# Sequential changes to a minibinder for an actinomycete SRPBCC domain-containing protein

The target was an SRPBCC domain-containing protein from Actinomycetes.

Target sequence: MSSKGYDYSITRTLDAPVDKVWNAWTKNDEYGKWAHAEEVELDVRPGGEWRSVMVIPGGARVPLTGTYTEVVPKERLVLGMNVPGSDEPALMAADFVAEGNKTKITLSQTFDTAEDRDQAEQGSNMLLDGLTAYLAEN

Starting design: MSEEEELLDEILREVIVGSGNPFGILQNPEMLIKLVRRAGDKPFEPLGLTAEEVAEALRRAERNPDRTLSEEIEDIRREKRRR

Predicted complex (target, then binder):
Amino acid sequence: MSSKGYDYSITRTLDAPVDKVWNAWTKNDEYGKWAHAEEVELDVRPGGEWRSVMVIPGGARVPLTGTYTEVVPKERLVLGMNVPGSDEPALMAADFVAEGNKTKITLSQTFDTAEDRDQAEQGSNMLLDGLTAYLAEN
Amino acid sequence: MSEEEELLDEILREVIVGSGNPFGILQNPEMLIKLVRRAGDKPFEPLGLTAEEVAEALRRAERNPDRTLSEEIEDIRREKRRR
């Protein structure tokens, strides 16, 4: 049975058609620009691997790796991130709904604690702020 | 490059990846600082640093993109020695 239930779900309406939003998430030459990642390699298919290098203030480099657990083109993307020491990947779901020339995106995750959920929700809001800015310029 | 820089990077990786949501941290250094503070001093003991010292170094590096995290840490170490 489920042993946890600390979820966040964030919805934004983005001023870009769904094809552009999907490309921003799935193209090697786009994803890193708004997610501030380098060495991006995305194999966007169910079970495909992804990897990138996160660069944080001061130049420290953090390699991230994982797999896509769900890929429904232009509708749903679930990224699994490898967590050292854990049998289970950390999952983030992105759901995309086309609304004319705009896109409603919903990001969601589930955590074991409310503290982790609250911190992650704040971080995902900032991630969406970056995506919003990227789409306005591109 | 240096052994200390590599160790710091690995410690930060473990702290960031262990959070379960590294994607949002890149856009907001305050989230990273909160995560470092929550992790406490123990992960940073091999470097002789407290979580607050790492957090302050991150804050300084964010304000001055020409400086590395290691340079900010060394400044903090020098300031500590003067007290």
């Amino acid at each position: 049975m489920s042993s946890k239930g600390y979820d966040y779900s964030i919805t934004r309406t983005l001023d870009a058609p769904v094809d552009k939003v999907w490309n921003a998430w799935t193209k090697n030459d786009e994803y890193g620009k708004w997610a501030h990642a380098e060495e991006v390699e995305l194999d966007v298919r169910p079970g495909g691997e992804w990897r990138s290098v996160m660069v944080i203030p001061g130049g420290a480099r953090v390699p991230l790796t994982g797999t896509y657990t769900e890929v429904v083109p232009k509708e749903r993307l679930v990224l699994g991130m490898n967590v050292p020491g854990s049998d289970e990947p950390a999952l983030m779901a992105a759901d995309f709904v086309a609304e004319g020339n705009k896109t409603k995106i919903t990001l969601s995750q589930t955590f074991d604690t409310a503290e982790d959920r609250d911190q992650a929700e704040q971080g995902s809001n900032m991630l969406l702020d970056g995506l919003t800015a990227y789409l306005a310029e591109n | 490059m240096s052994e200390e820089e590599e160790l710091l990077d690995e410690i930060l990786r473990e702290v960031i990846v262990g959070s379960g949501n590294p994607f949002g941290i890149l856009q907001n250094p305050e989230m990273l600082i909160k995560l470092v503070r929550r992790a406490g001093d123990k992960p940073f003991e091999p470097l002789g640093l407290t979580a607050e010292e790492v957090a302050e170094a991150l804050r300084r590096a964010e304000r001055n993109p020409d400086r590395t995290l290691s340079e900010e840490i060394e400044d903090i170490r020098r300031e500590k020695r003067r007290r």

Every structure and every binding outcome given here was computed, and none was measured in the laboratory.

1. The first mutant carried p.Ile16Val in helix 1 of the binder. It was as likely to bind as the starting design, by the model, and was not carried forward. Ile16 had packed against the target's Met54 and Ile56, whereas the shorter Val16 made only slight contact with the target's Val62. Elsewhere, the binder's Leu26 gained contact with Ile56 and its Met31 with Met126, which may have offset the loss.

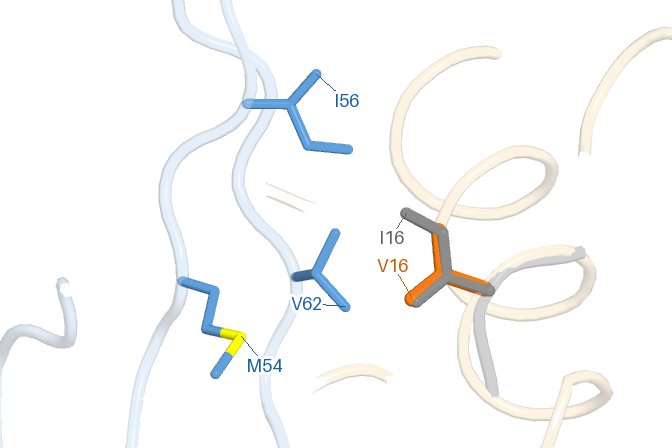
Close-up of p.Ile16Val, with the old side chain in gray, the new one in orange and the target's Met54, Ile56 and Val62 in blue. Each close-up shows one of several predicted models, with close polar atoms joined by dashes; some don't hold up in repeat predictions, and the text doesn't count them.

2. The next mutant joined a loop change to one in helix 5, p.Asn28Tyr/p.Glu62Thr. By the model, its likelihood of binding did not differ from that of the starting design, which remained the best design so far. Asn28 had packed on the target's Met126. Tyr28 kept that contact and added a side-chain hydrogen bond to the Met126 backbone. Residue 62 lay at the edge of the target's Pro57 both before and after. The binder's Leu35 lost its packing on Gln119, a possible counterweight to the new bond.

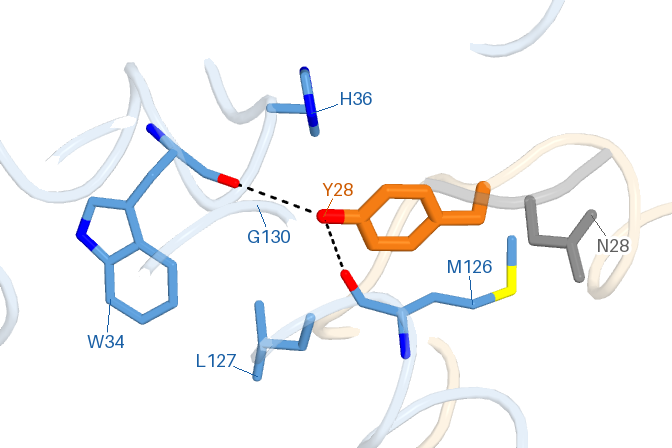
Close-up of p.Asn28Tyr, with the target's Trp34, His36, Met126, Leu127 and Gly130.

3. Changes in helices 1 and 3 were combined in p.Asp9Ser/p.Leu32Phe. This mutant was about as likely to bind as the best design so far, by the model, and was set aside. Asp9 had packed on the target's Ala60, while Ser9 made only light contact with Arg61 and Val62. Phe32 kept Leu32's packing on the target's Ile56 and extended it to Pro57, as its larger aromatic ring would allow. A loss at one position may have balanced a gain at the other, but the two were not separated.

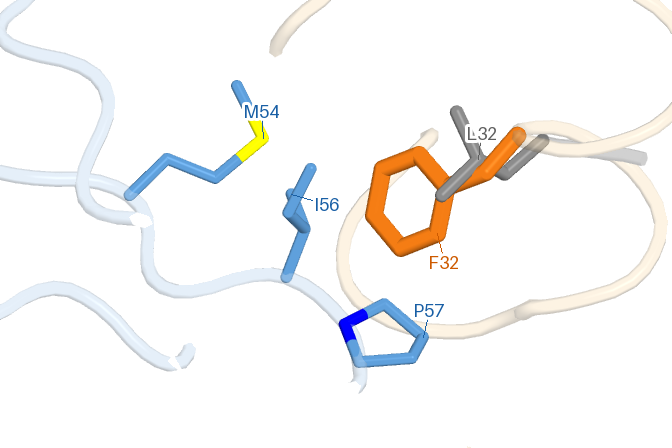
Close-up of p.Leu32Phe, with the target's Met54, Ile56 and Pro57.

4. The mutant p.Ser19Glu changed the end of helix 1. The model gave it no clear advantage or disadvantage, and the starting design was kept. Ser19 had made only marginal contact with the target's Phe111, and Glu19 made no steady contact at all. With so little at stake at this position, an unchanged prediction is unsurprising.

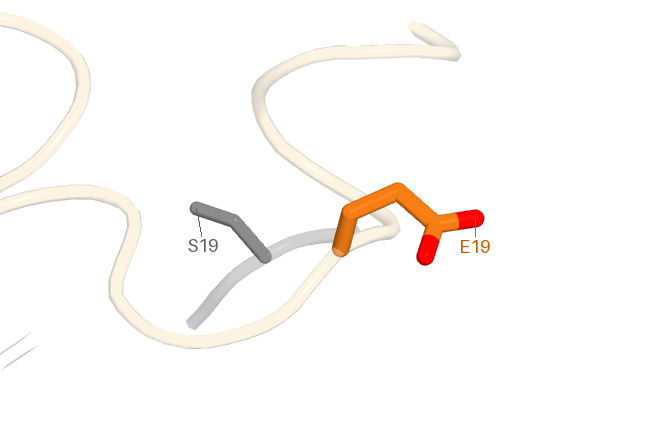
Close-up of p.Ser19Glu, where no target residue is close enough to be drawn.

5. Two neighbors at the start of helix 2 were replaced in p.Asn21Ser/p.Pro22Arg. The mutant was again as likely to bind as the best design so far, by the model, and was not kept. Asn21 had hydrogen-bonded to the target's Gln109, Ser124 and the backbone of Ala120; Ser21 only grazed Gln109 and Phe111. Pro22 had packed on Met54, Leu64 and Met81, but Arg22 made just a light contact with Phe111. The binder's Arg38 gained a salt bridge with Glu115, yet the contacts do not fully explain how such losses were tolerated.

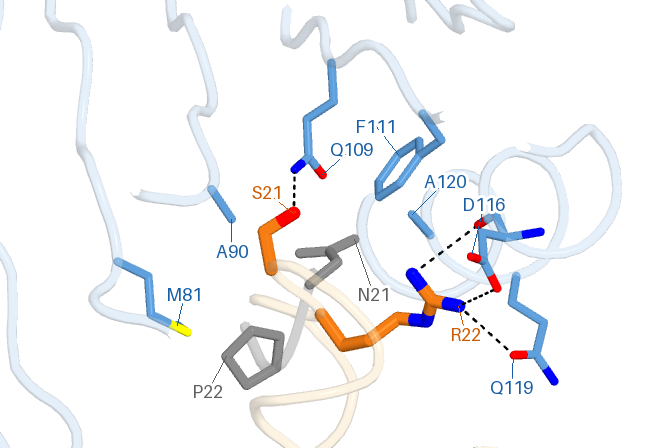
Close-up of p.Asn21Ser/p.Pro22Arg, with the target's Met81, Ala90, Gln109, Phe111, Asp116, Gln119 and Ala120.

6. A larger side chain entered helix 1 with p.Val17Phe. The mutant was neither more nor less likely to bind, by the model, so the starting design still stood. Val17 had packed on the target's Val83 and Pro84; Phe17 kept both and added Val62 and Leu64. Meanwhile, the binder's Gln27 lost its hydrogen bond to His36, and Pro22 lost its packing on Leu64. The extra hydrophobic contact may have been offset by these losses.

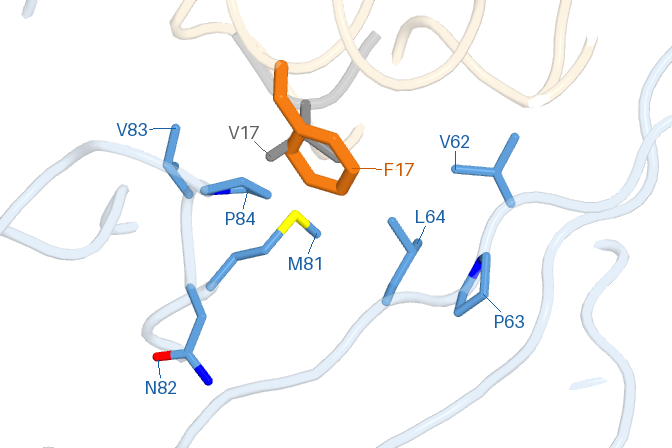
Close-up of p.Val17Phe, with the target's Val62, Pro63, Leu64, Met81, Asn82, Val83 and Pro84.

7. In helix 2, p.Leu26Ser replaced a greasy side chain with a small polar one. This mutant was more likely to bind, by the model, and became the best design so far. Leu26 had packed on the target's His36 and Met54, and Ser26 kept only Met54. The binder's Arg38 gained a salt bridge with Glu115, but the same bridge had appeared in mutants that were no better. The contacts therefore do not account for the improvement.

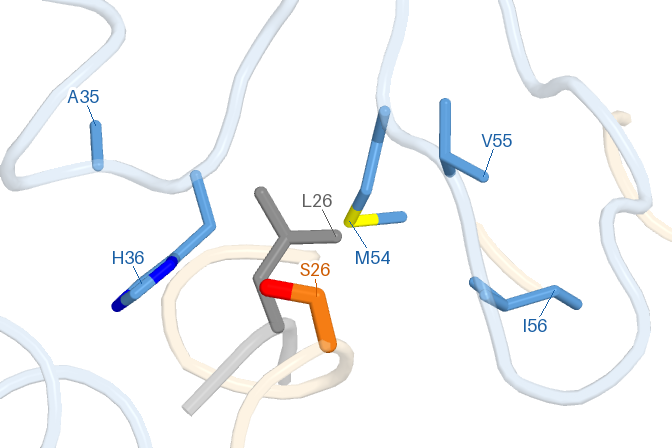
Close-up of p.Leu26Ser, with the target's Ala35, His36, Met54, Val55 and Ile56.

8. With Ser26 in place, p.Gln27Tyr was introduced next to it in helix 2. The mutant was less likely to bind, by the model, and was rejected. Gln27 had both packed on and hydrogen-bonded to the target's His36; Tyr27 kept the packing but lost the bond. The binder's Ile16 and Pro22 also lost contacts, with Ile56 and Leu64 respectively. The missing polar contact may have contributed to the decline.

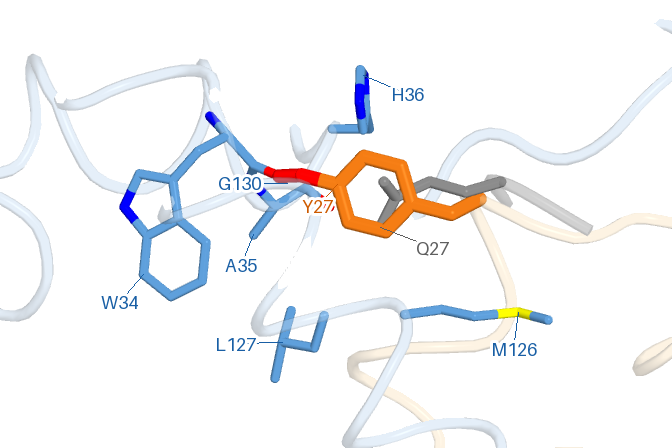
Close-up of p.Gln27Tyr, with the target's Trp34, Ala35, His36, Met126, Leu127 and Gly130.

9. The same tyrosine was then paired with a helix 1 change in p.Asp9Glu/p.Gln27Tyr. This mutant was more likely to bind than the best design so far, by the model, and replaced it. Tyr27 now hydrogen-bonded to the backbone of the target's Trp34 and packed on His36, Met126, Leu127 and Gly130. Glu9 kept the packing on Ala60 that Asp9 had made. Since Tyr27 alone had done worse, the prediction favored adding Glu9 to it, though Glu9's own contact does not show why.

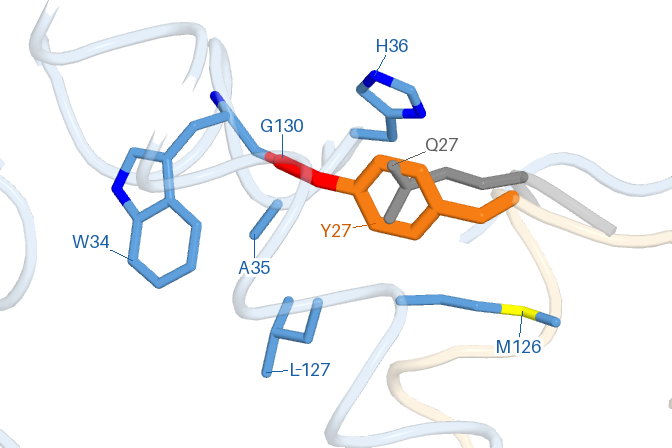
Close-up of p.Gln27Tyr, with the target's Trp34, Ala35, His36, Met126, Leu127 and Gly130.

10. The loop between helices 1 and 2 was altered by p.Gly20Pro. The mutant was far less likely to bind, by the model, and was discarded. Gly20 had made a backbone hydrogen bond to the target's Gln109. Pro20 lost it, packing instead on Phe111 and Asp116. Proline is much more rigid than glycine, so a poor fit in this loop is a plausible reason.

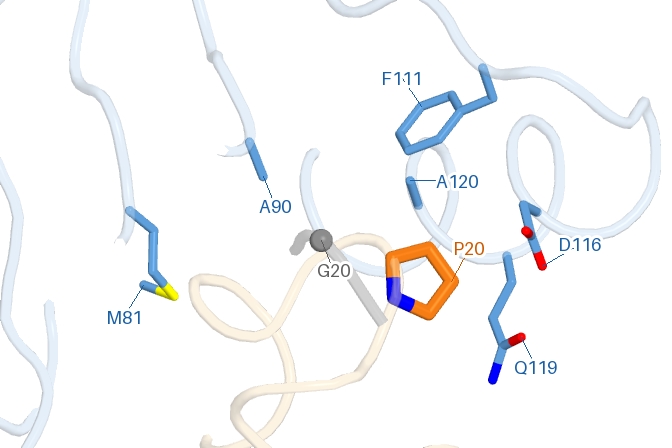
Close-up of p.Gly20Pro, with the target's Met81, Ala90, Phe111, Asp116, Gln119 and Ala120.

11. The proline returned beside a second loop change in p.Gly20Pro/p.Asn21Ser. This mutant was less likely to bind, by the model, though the drop was smaller than with the proline alone. The backbone bond from position 20 to the target's Gln109 was again absent. Ser21 kept a hydrogen bond to Gln109 but lost those to Ser124 and the Ala120 backbone. The contacts do not show why the serine softened the penalty.

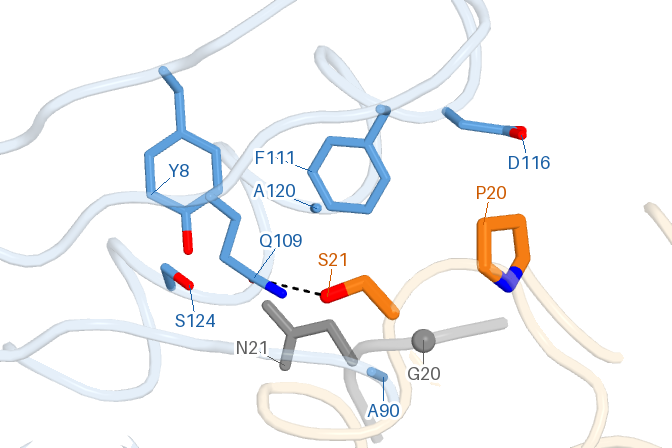
Close-up of p.Gly20Pro/p.Asn21Ser, with the target's Tyr8, Ala90, Gln109, Phe111, Asp116, Ala120 and Ser124.

12. Helix 1 and the loop after helix 2 were changed together in p.Val17Ala/p.Asn28Asp. The mutant was more likely to bind, by the model, and became the best design so far. Val17 had packed on the target's Met81, Val83 and Pro84, while the smaller Ala17 kept only Pro84. Asp28 held the contact with Met126 that Asn28 had made. The binder's Ser26 gained a backbone hydrogen bond to His36, which may have helped. Neither change was tested alone, so the credit cannot be divided.

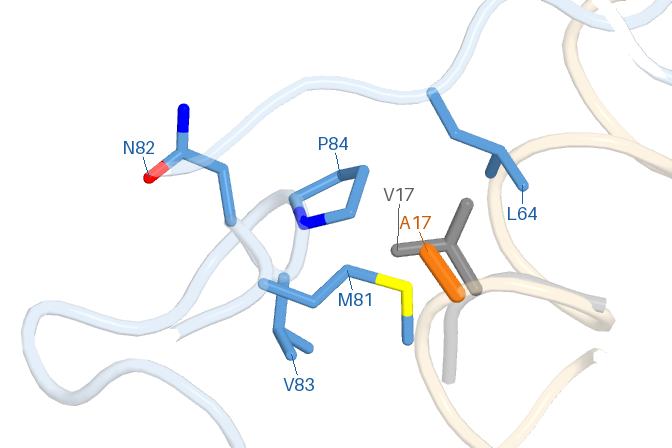
Close-up of p.Val17Ala, with the target's Leu64, Met81, Asn82, Val83 and Pro84.

13. On this new background, p.Gly20Pro was tried again. The mutant was far less likely to bind, by the model, and the best design so far was retained. Pro20 packed on the target's Phe111, but the backbone hydrogen bond to Gln109 disappeared once more. The binder's Met31 also lost its backbone hydrogen bond to Gln119. Losing polar contacts that hold the backbone in place could explain the fall.

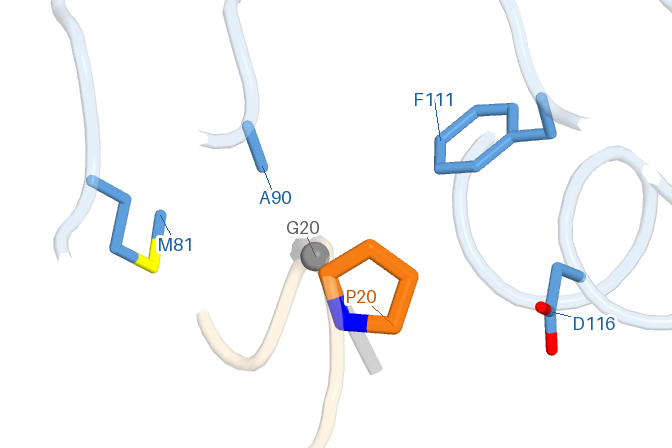
Close-up of p.Gly20Pro, with the target's Met81, Ala90, Phe111 and Asp116.

14. A nearby helix 1 change accompanied the proline in p.Gly18Ser/p.Gly20Pro. By the model, this mutant too was far less likely to bind, and it was dropped. Ser18 made only light contact with the target's Val83 and Pro84, little more than Gly18 had. Pro20 packed on Phe111 and Asp116 without restoring the bond to Gln109. That slight extra contact evidently did not make up for the proline.

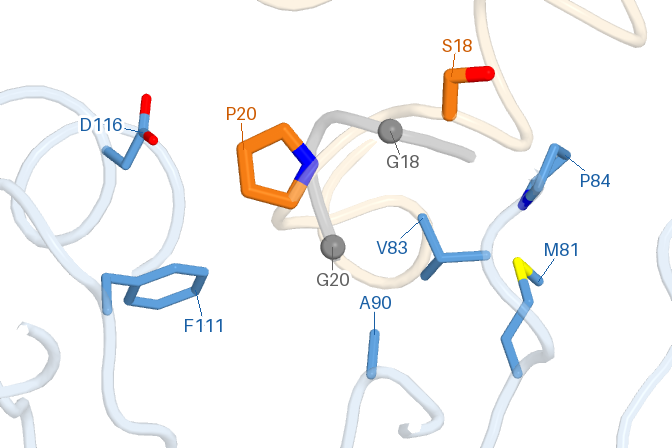
Close-up of p.Gly18Ser/p.Gly20Pro, with the target's Met81, Val83, Pro84, Ala90, Phe111 and Asp116.

15. Two side chains were trimmed in p.Arg13Ala/p.Pro22Ala, one in helix 1 and one in helix 2. The mutant was less likely to bind, by the model, and was not carried forward. Arg13 had packed on the target's Val62 and Pro63, which Ala13 only skimmed. Pro22 had packed on Met54, Leu64 and Met81, of which Ala22 kept Met81 alone. Reduced contact at both positions is a likely reason, but their shares are unknown.

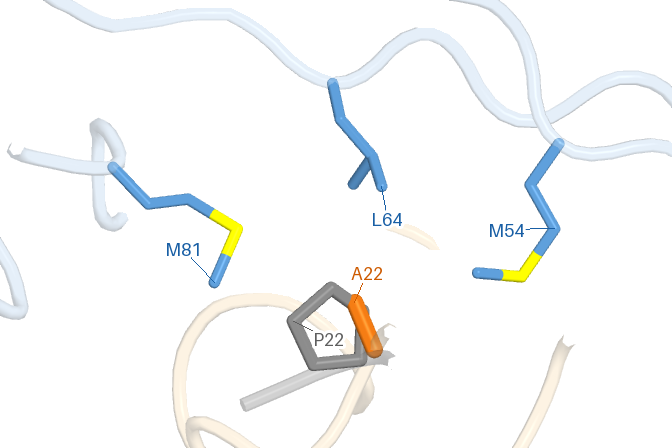
Close-up of p.Pro22Ala, with the target's Met54, Leu64 and Met81.

16. The last mutant, p.Gly20Pro/p.Pro29Val, paired the loop proline with a change in helix 3. It was far less likely to bind, by the model, and left the best design so far in place. Val29 kept Pro29's packing on the target's Pro57. Pro20 packed on Phe111 and Asp116 but again lacked the hydrogen bond to Gln109, the more probable source of the decline.

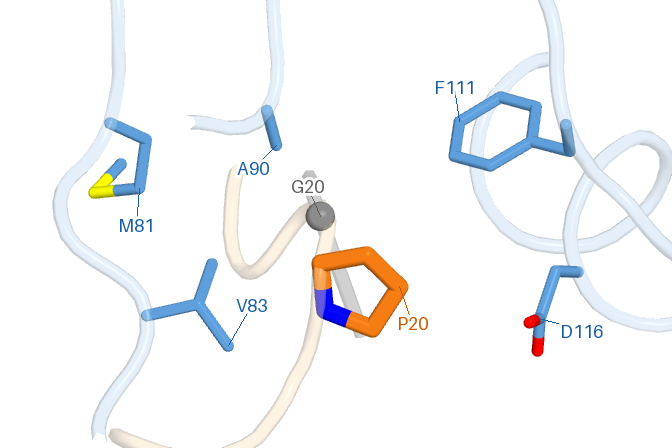
Close-up of p.Gly20Pro, with the target's Met81, Ala90, Phe111 and Asp116.

The best design overall was the twelfth mutant, which carried p.Asp9Glu/p.Val17Ala/p.Leu26Ser/p.Gln27Tyr/p.Asn28Asp relative to the start. It was far more likely to bind than the starting design, by the model.

Final design: MSEEEELLEEILREVIAGSGNPFGISYDPEMLIKLVRRAGDKPFEPLGLTAEEVAEALRRAERNPDRTLSEEIEDIRREKRRR

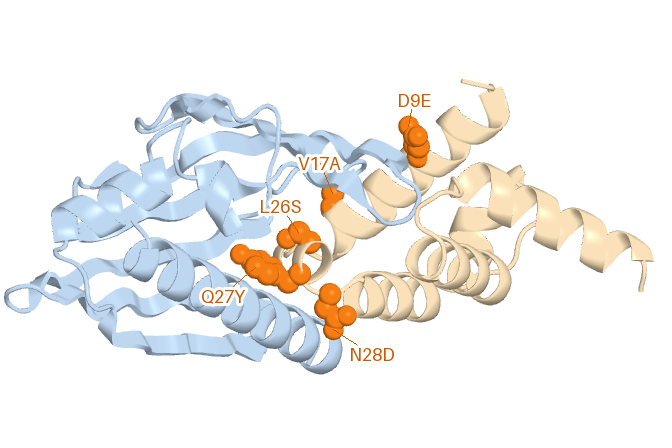
The whole final complex, with the target in pale blue, the binder in pale orange and the side chains that differ from the start as orange spheres.

For this target, the predictions favored a flexible glycine at binder position 20, where the backbone bonds to the target's Gln109. Proline there was unfavorable in all five mutants that carried it, and should be avoided. Next to it, Asn21 reaches Gln109, Ser124 and the Ala120 backbone, yet serine was tolerated in one pairing, so asparagine looks useful rather than essential.

In helix 2, a small polar serine at position 26 was favored over leucine. Tyrosine at position 27, facing His36, Met126 and the Trp34 backbone, was favored only together with Glu9. Pro22 covers Met54, Leu64 and Met81. Trimming it to alanine along with Arg13 was unfavorable, although arginine at position 22, paired with Ser21, had been neutral in the starting design.

In helix 1, position 17 accepted phenylalanine without gain, while alanine was favored in company with Asp28; which of those two mattered is unresolved. In helix 3, Arg38 lies beside the acidic Glu115 and Asp116, where a positive charge suits the surface, though no mutant tested it. Added contact alone was a poor guide: larger side chains at positions 17, 28 and 32 brought more of it, but no predicted improvement.